Client: The target is a bacterial HicB family antitoxin, from a type II toxin-antitoxin system. How does the starting nanobody sit on it?

Target sequence: MKYEKFLVVIEKGPKNFCAYSPDLPGVFTTGKTREETERNMLEALQLHVDGMKADGDKIPRPESSALTMMVEVPTKTEAKKRLEKDKVKPNSWPKLSSRALTSR

Starting nanobody: QVQLVESGGGLAQAGGSLRLSCAASGRTDSIDVMAWFRQPPGKEREFVAAGLWDFGKTYYADSVKGRFTISRDNAKNTVYLQMNSLKPEDTAVYYCAAGTGGSGRVLELYDYWGQGTQVTVSS

In silico complex, binder last:
Amino acid sequence: MKYEKFLVVIEKGPKNFCAYSPDLPGVFTTGKTREETERNMLEALQLHVDGMKADGDKIPRPESSALTMMVEVPTKTEAKKRLEKDKVKPNSWPKLSSRALTSR
Amino acid sequence: QVQLVESGGGLAQAGGSLRLSCAASGRTDSIDVMAWFRQPPGKEREFVAAGLWDFGKTYYADSVKGRFTISRDNAKNTVYLQMNSLKPEDTAVYYCAAGTGGSGRVLELYDYWGQGTQVTVSS
């Protein structure tokens, strides 16, 4: 028995929930609760994969991942101090990193 | 207690355009999802497009992406399917579906269905 893992994102709306997968665009579902939406999404994914296999299509490789990151939420004062400190470093930033902002 | 009525079907030539409408009446305040399905001759009903308006999302079958657009009027009672660059394989009965839940794959999640409107695309 071969299994494949697809990333599923669940969003809460005003009245219900929806689910979709970045790995399989066009597969979606909704439900009244998070649990119902998860069940509906598993069924929708299974039907989608079954259809692809029956048609002889190649199953996309799941290339998406997710994580949560812990980010400090400073006070207004702390945030301002951090921004002023970073502004005072005109050319002290490492040349090798153009994408990262280091905090202390 | 919701009625869905499709309109706008008919004959078109390949490369042409049609606009389908789905008017909802009755207790429409409980409808959160509206979708279009189609049934080509001799085939199973297949997904075309859906709107999840509360989430700001629309979904399309791969076969219609870039050619079809789903939209909703300001009164939220009518959903449209603008069909451009029509192909003979778009020939089908088009159905409107609605409910508090929905899916591109699980037909049983839609509570209400219209009676369908025929679209025929000739070469």
């Amino acid at each position: 028995m071969k299994y494949e893992k697809f990333l599923v994102v669940i969003e809460k709306g005003p009245k219900n929930f929806c689910a979709y997968s970045p790995d399989l665009p066009g597969v979606f579902t909704t439900g009244k609760t998070r649990e119902e939406t998860e069940r509906n999404m598993l069924e929708a994914l299974q039907l989608h994969v079954d259809g692809m296999k029956a048609d002889g299509d190649k199953i996309p490789r799941p290339e998406s991942s997710a994580l949560t990151m812990m980010v400090e939420v400073p006070t207004k004062t702390e945030a301002k101090k951090r921004l002023e400190k970073d502004k005072v470093k005109p050319n002290s930033w490492p040349k090798l990193s153009s994408r990262a902002l280091t905090s202390r | 207690q919701v009625q869905l009525v499709e309109s706008g079907g008919g004959l078109a030539q390949a490369g042409g355009s049609l606009r389908l409408s789905c008017a909802a009446s009755g207790r429409t305040d409980s409808i959160d999802v509206m979708a279009w399905f189609r049934q080509p001759p001799g085939k199973e009903r297949e997904f075309v497009a859906a709107g999840l308006w509360d989430f700001g999302k629309t979904y399309y079958a791969d076969s219609v992406k870039g050619r079809f657009t789903i939209s909703r009027d300001n009164a939220k009672n009518t959903v449209y399917l603008q069909m451009n660059s029509l192909k003979p394989e778009d020939t089908a009965v088009y159905y409107c579906a609605a409910g508090t839940g929905g899916s591109g794959r699980v037909l049983e999640l839609y509570d209400y269905w219209g009676q369908g409107t025929q679209v025929t695309v000739s070469s």

Consultant: Every structure and outcome here is a computed view of the interface, with nothing measured at the bench. Numbering runs sequentially along each chain, without an antibody scheme.

The binder's CDR2 lies across the target's strands around C18 and F28. CDR3 hydrogen-bonds to target N16 and the F28 to T30 stretch, then reaches the helix carrying N40, E43, A44, L47 and H48. In CDR1, D32 forms a salt bridge with target K15. This design is our first baseline.

Client: If a variant with G101N and Y110D were built, would it beat the baseline?

Consultant: Probably not; it is predicted to fall far short. Both CDR3 residues start with only glancing contacts. N101 merely brushes target T30 and N40, and D110 has no steady partner. The binder shifts, losing hydrogen bonds from its T100, G102 and S103. The original residues may support the loop's shape, but the two effects can't be separated.

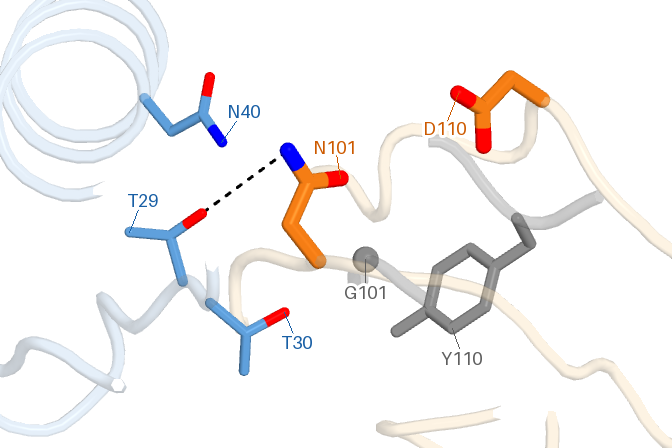
G101N and Y110D near target T29, T30 and N40, with the old binder laid onto the new pose; old side chains are gray, new ones orange and target residues blue. Each close-up shows one of several predicted models, with close polar atoms joined by dashes; the description keeps to bonds found in a majority of the models.

Client: Suppose Y59I and G104R are introduced. What happens to binding?

Consultant: It is predicted to weaken. In CDR2, I59 keeps the tyrosine's contact with target F28 but loses G26. In CDR3, R104 gains a backbone hydrogen bond to that G26. However, the pose moves, and framework residue F47 leaves target F28. Either change could be responsible.

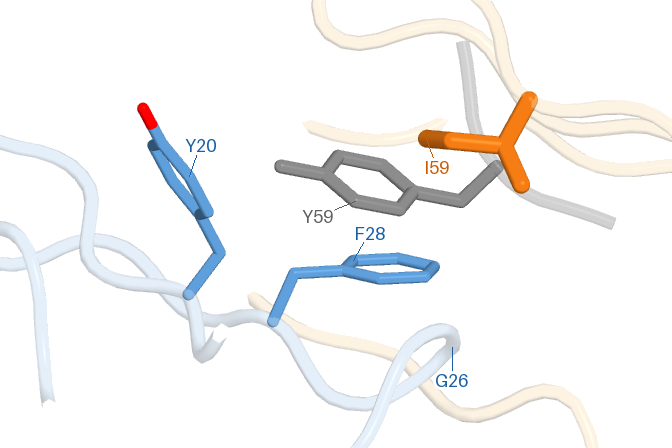
Y59I beside target Y20, G26 and F28.

Client: Does L52R improve, impair or maintain binding?

Consultant: It likely impairs it severely, and the prediction finds no reliable placement for the binder. L52 in CDR2 nestles against target C18, F28 and T30. That largely nonpolar patch presumably has trouble accommodating a long, charged side chain.

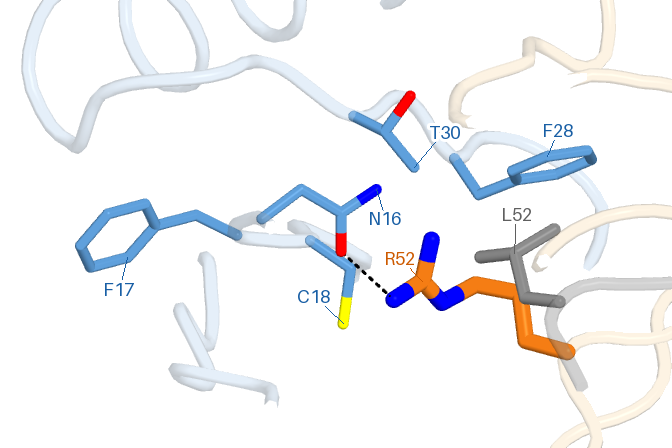
L52R with target N16, F17, C18, F28 and T30.

Client: Would R105F help or hurt?

Consultant: Hurt, according to the prediction. R105 in CDR3 lies along target A44, L47 and H48, hydrogen-bonding to the histidine. Phenylalanine still touches H48 but turns toward G26 and V27 as the binder shifts. Arginine's flexible stem and polar tip seem to suit this helix better than a nonpolar ring.

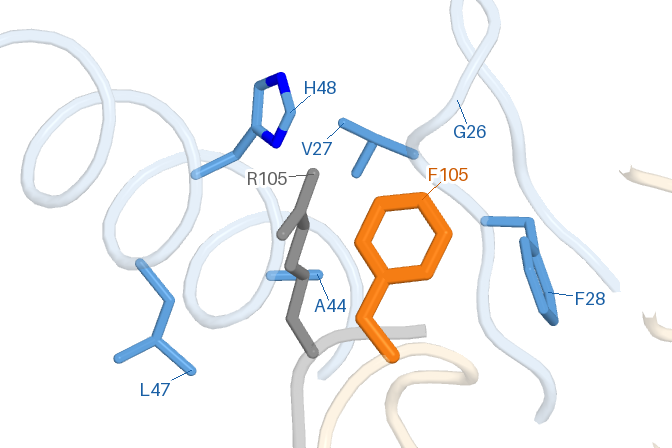
R105F with target G26, V27, F28, A44, L47 and H48.

Client: Gain, loss or no change from F55N with S103D?

Consultant: A large predicted loss, with no trustworthy pose. F55 in CDR2 normally covers target E11, G13 and N16 through C18, while S103 in CDR3 hydrogen-bonds to the target's F28 backbone. Asparagine offers less surface, and aspartate lacks serine's hydroxyl, so either could do the damage.

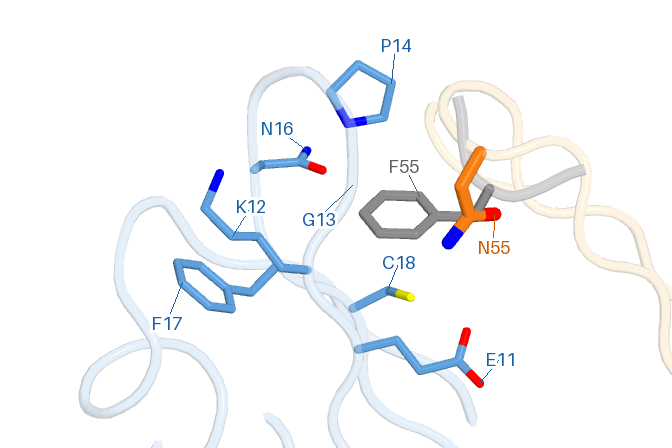
F55N against target E11 through P14 and N16 through C18.

Client: Would a G102D variant outdo the baseline?

Consultant: Probably not; the prediction puts it behind. G102 uses its backbone to hydrogen-bond with target T29 and T30. Aspartate loses those bonds and only grazes target K32, and the neighbouring T100 and S103 bonds go too. A side chain probably keeps CDR3 from lying close to the strand.

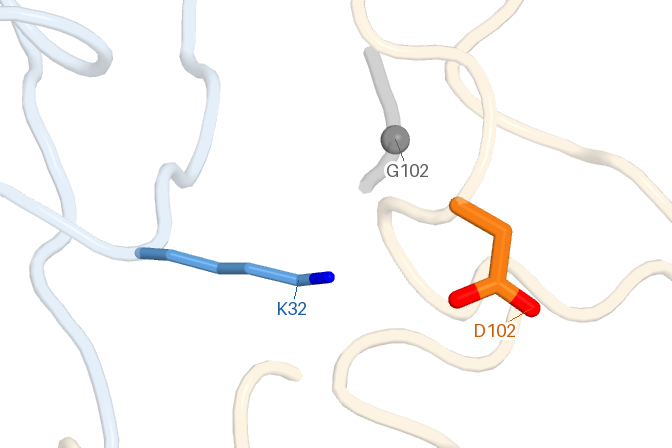
G102D near target K32, with the old binder laid onto the new pose.

Client: And if G102I goes in instead?

Consultant: Predicted binding weakens sharply. Isoleucine finds contacts on target N40 and E43, but the same hydrogen bonds vanish and the binder moves. Since charged and nonpolar replacements both fare poorly, the likely issue is space or backbone shape.

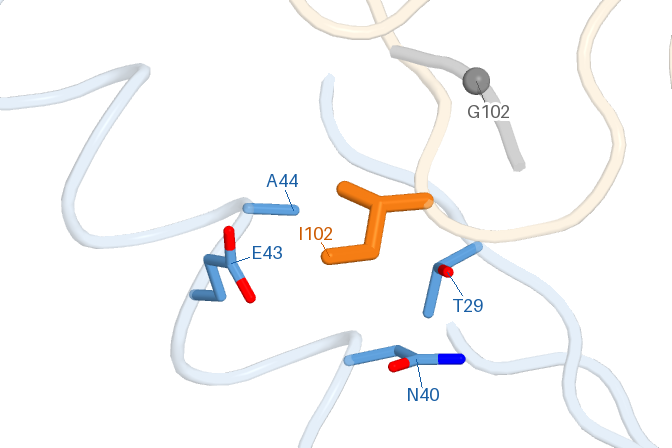
G102I with target T29, N40, E43 and A44, with the old binder laid onto the new pose.

Client: What's your estimate for S103R?

Consultant: It likely impairs binding. Serine's hydrogen bond to the target's F28 backbone gives way to faint contacts with F28, T29 and N40. The pose shifts, and binder R105 stops resting on target H48. Arginine appears too long for a spot where a small hydroxyl fits.

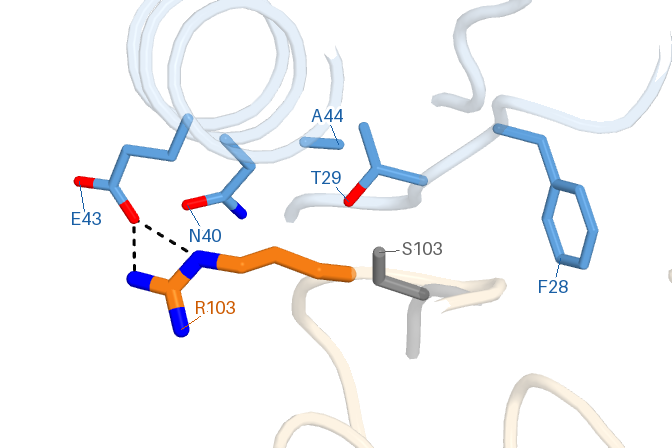
S103R with target F28, T29, N40, E43 and A44.

Client: Does Y59T help or hurt the interaction?

Consultant: It is expected to hurt. Threonine still touches target G26 and F28, so its own partners don't explain the result. The binder does shift, pulling its F47 off target F28 and its D54 off P14. Perhaps the ring's bulk helps seat CDR2.

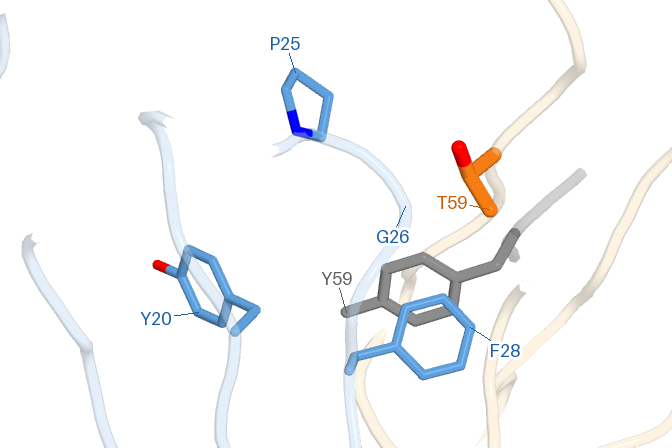
Y59T beside target Y20, P25, G26 and F28.

Client: Is K57A a gain, a loss or neither?

Consultant: A predicted loss. K57 in CDR2 forms a salt bridge with target E11 and lies against C18 and Y20. Alanine gives up all of that, touching the target's R104 in a shifted pose. Both lysine's charge and its reach probably matter.

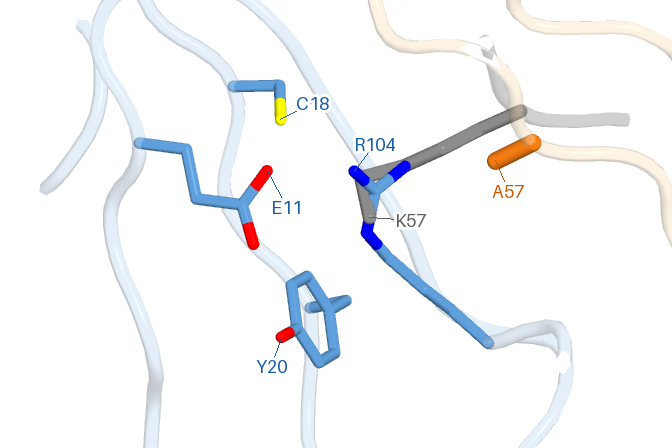
K57A with target E11, C18, Y20 and R104.

Client: Built with V33Q, would the binder beat the baseline?

Consultant: Probably not; it is modelled as weaker. V33 in CDR1 only skims target T30, whereas glutamine reaches F28. Meanwhile, binder D32 trades its K15 salt bridge for a hydrogen bond to T30, and T100 and G102 lose backbone bonds. The longer side chain may crowd CDR3.

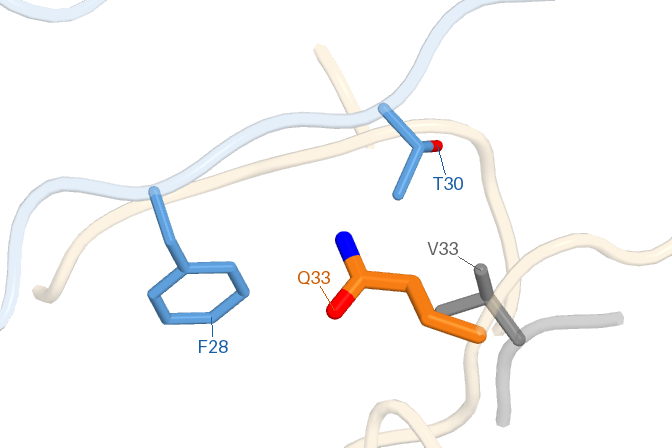
V33Q near target F28 and T30.

Client: Suppose we introduce Y59F and V106N. What then?

Consultant: Binding is predicted to improve, so this becomes the baseline. F59 keeps target F28 and exchanges G26 for the aromatic Y20. In CDR3, V106 simply rests on target E43 and A44, whereas N106 hydrogen-bonds to E43. Binder L109 loses its packing on N40. Both changes make chemical sense, but neither can take the credit alone.

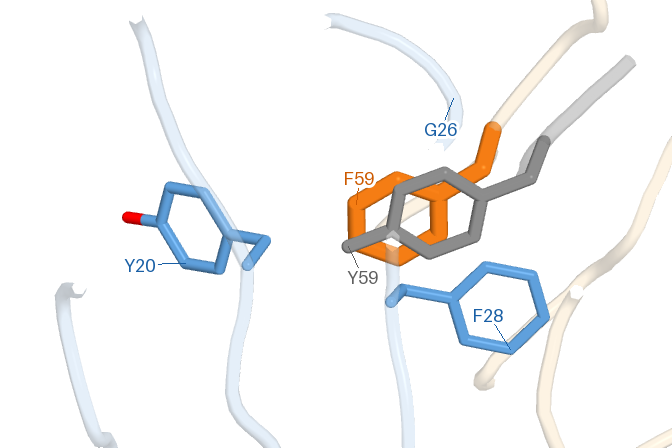
Y59F beside target Y20, G26 and F28.

Client: From there, do F59Y and R105L improve, impair or maintain binding?

Consultant: They likely impair it. The restored tyrosine loses target Y20, and L105 abandons the helix and the H48 hydrogen bond for F28. That echoes R105F, though the reversal at position 59 may contribute. The baseline keeps F59 and R105.

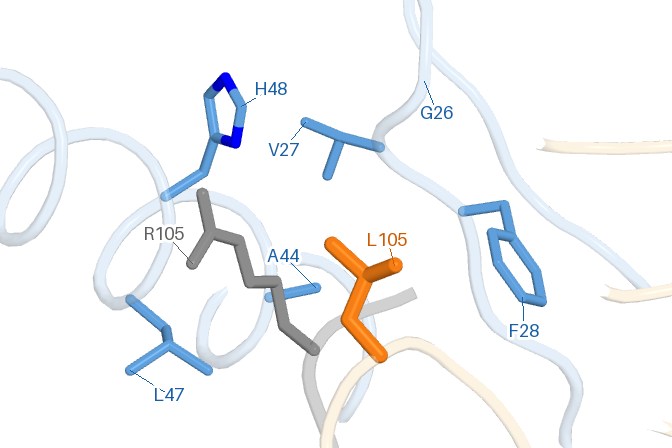
R105L with target G26, V27, F28, A44, L47 and H48.

Client: Would N106Q help or hurt?

Consultant: Help, by the prediction, and it joins the baseline. Glutamine keeps the hydrogen bond to target E43, adds bonds to T29 and the N40 backbone, and lies against N40, E43 and A44. Its extra carbon seems to let the amide bridge strand and helix. That apparently outweighs slightly reduced packing by binder L52 and R105, and binder E108 coming near the like-charged E43.

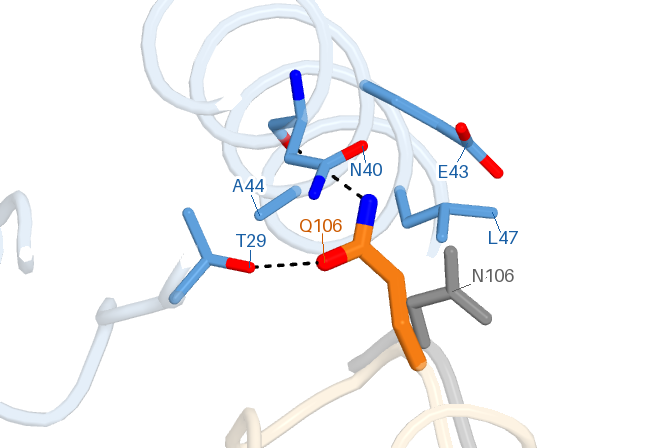
N106Q with target T29, N40, E43, A44 and L47.

Client: Gain, loss or no change from F59V with L109M?

Consultant: A large predicted loss. V59 touches target G26 and F28 but gives up Y20. In CDR3, L109 only brushes the target, and methionine finds no lasting contact. The K15 salt bridge and binder T100's bond to N16 also disappear. This fits a preference for a ring at 59, but M109 may share the blame.

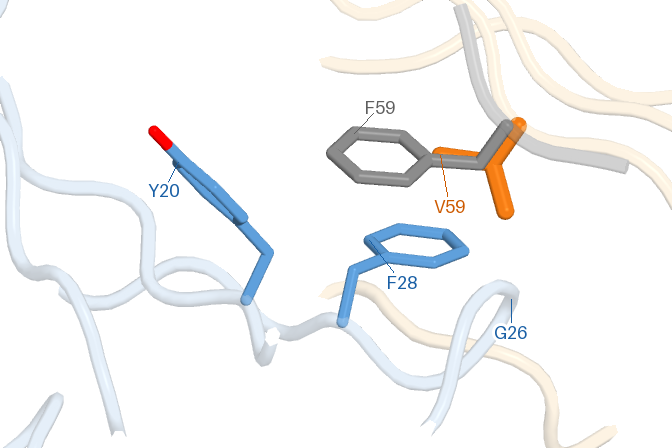
F59V beside target Y20, G26 and F28.

Client: Would a G102A variant come out ahead of the baseline?

Consultant: Probably not; its predicted binding falls short. Alanine loses glycine's backbone bonds to target T30 and only skims T30, G31, E36 and N40. Binder G101 picks up a bond to T30, but T100 and S103 lose theirs. Even a methyl group seems too much here.

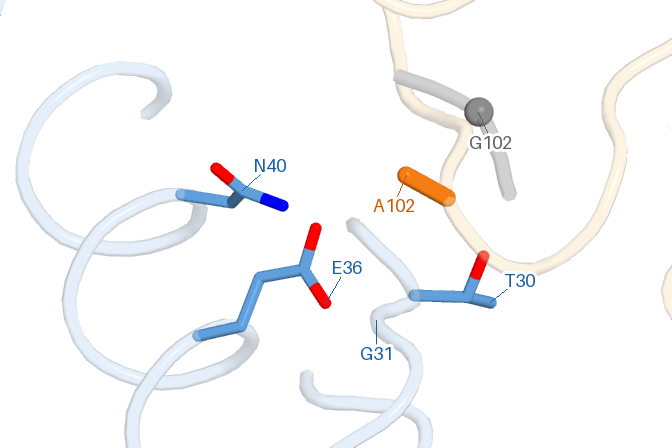
G102A with target T30, G31, E36 and N40, with the old binder laid onto the new pose.

Client: Which design is best overall?

Consultant: The baseline from the N106Q round, which differs from the start by Y59F and V106Q. It is predicted to bind better than the starting design, with moderate confidence in the modelled interface.

Final nanobody: QVQLVESGGGLAQAGGSLRLSCAASGRTDSIDVMAWFRQPPGKEREFVAAGLWDFGKTFYADSVKGRFTISRDNAKNTVYLQMNSLKPEDTAVYYCAAGTGGSGRQLELYDYWGQGTQVTVSS

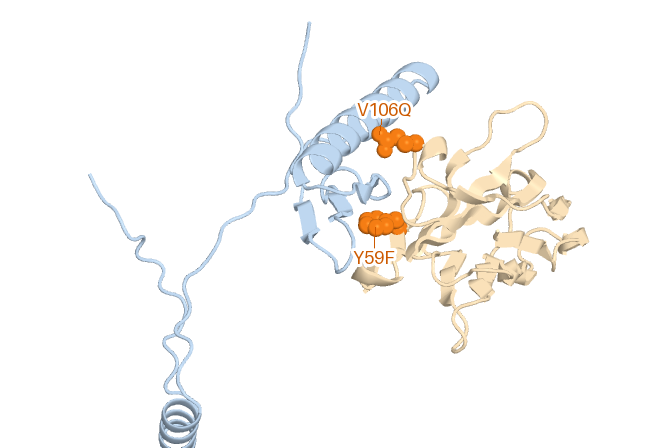
The whole final complex, with the target pale blue, the binder pale orange and side chains that differ from the start as orange spheres.

Client: So what does this target want from a binder?

Consultant: The predictions favor nonpolar cover over the target's strands: leucine at binder position 52 against C18 and F28, and an aromatic ring at 59 by Y20 and F28. Lysine at 57 pairs with target E11. F55 makes broad contact, though it is never changed alone. Binder D32's salt bridge with target K15 is missing from many weaker variants.

In CDR3, they favor glycine at 102 and a small hydroxyl at 103, holding the loop against target F28 to T30. On the helix, they favor arginine at 105 for L47 and H48, and glutamine at 106 to link T29, N40 and E43.

They disfavor a side chain at 102, arginine at 52 or 103, glutamine at 33, small replacements at 57 or 59, and nonpolar ones at 105. Above all, avoid buying a new contact at the cost of CDR3's hydrogen bonds along the target's strand.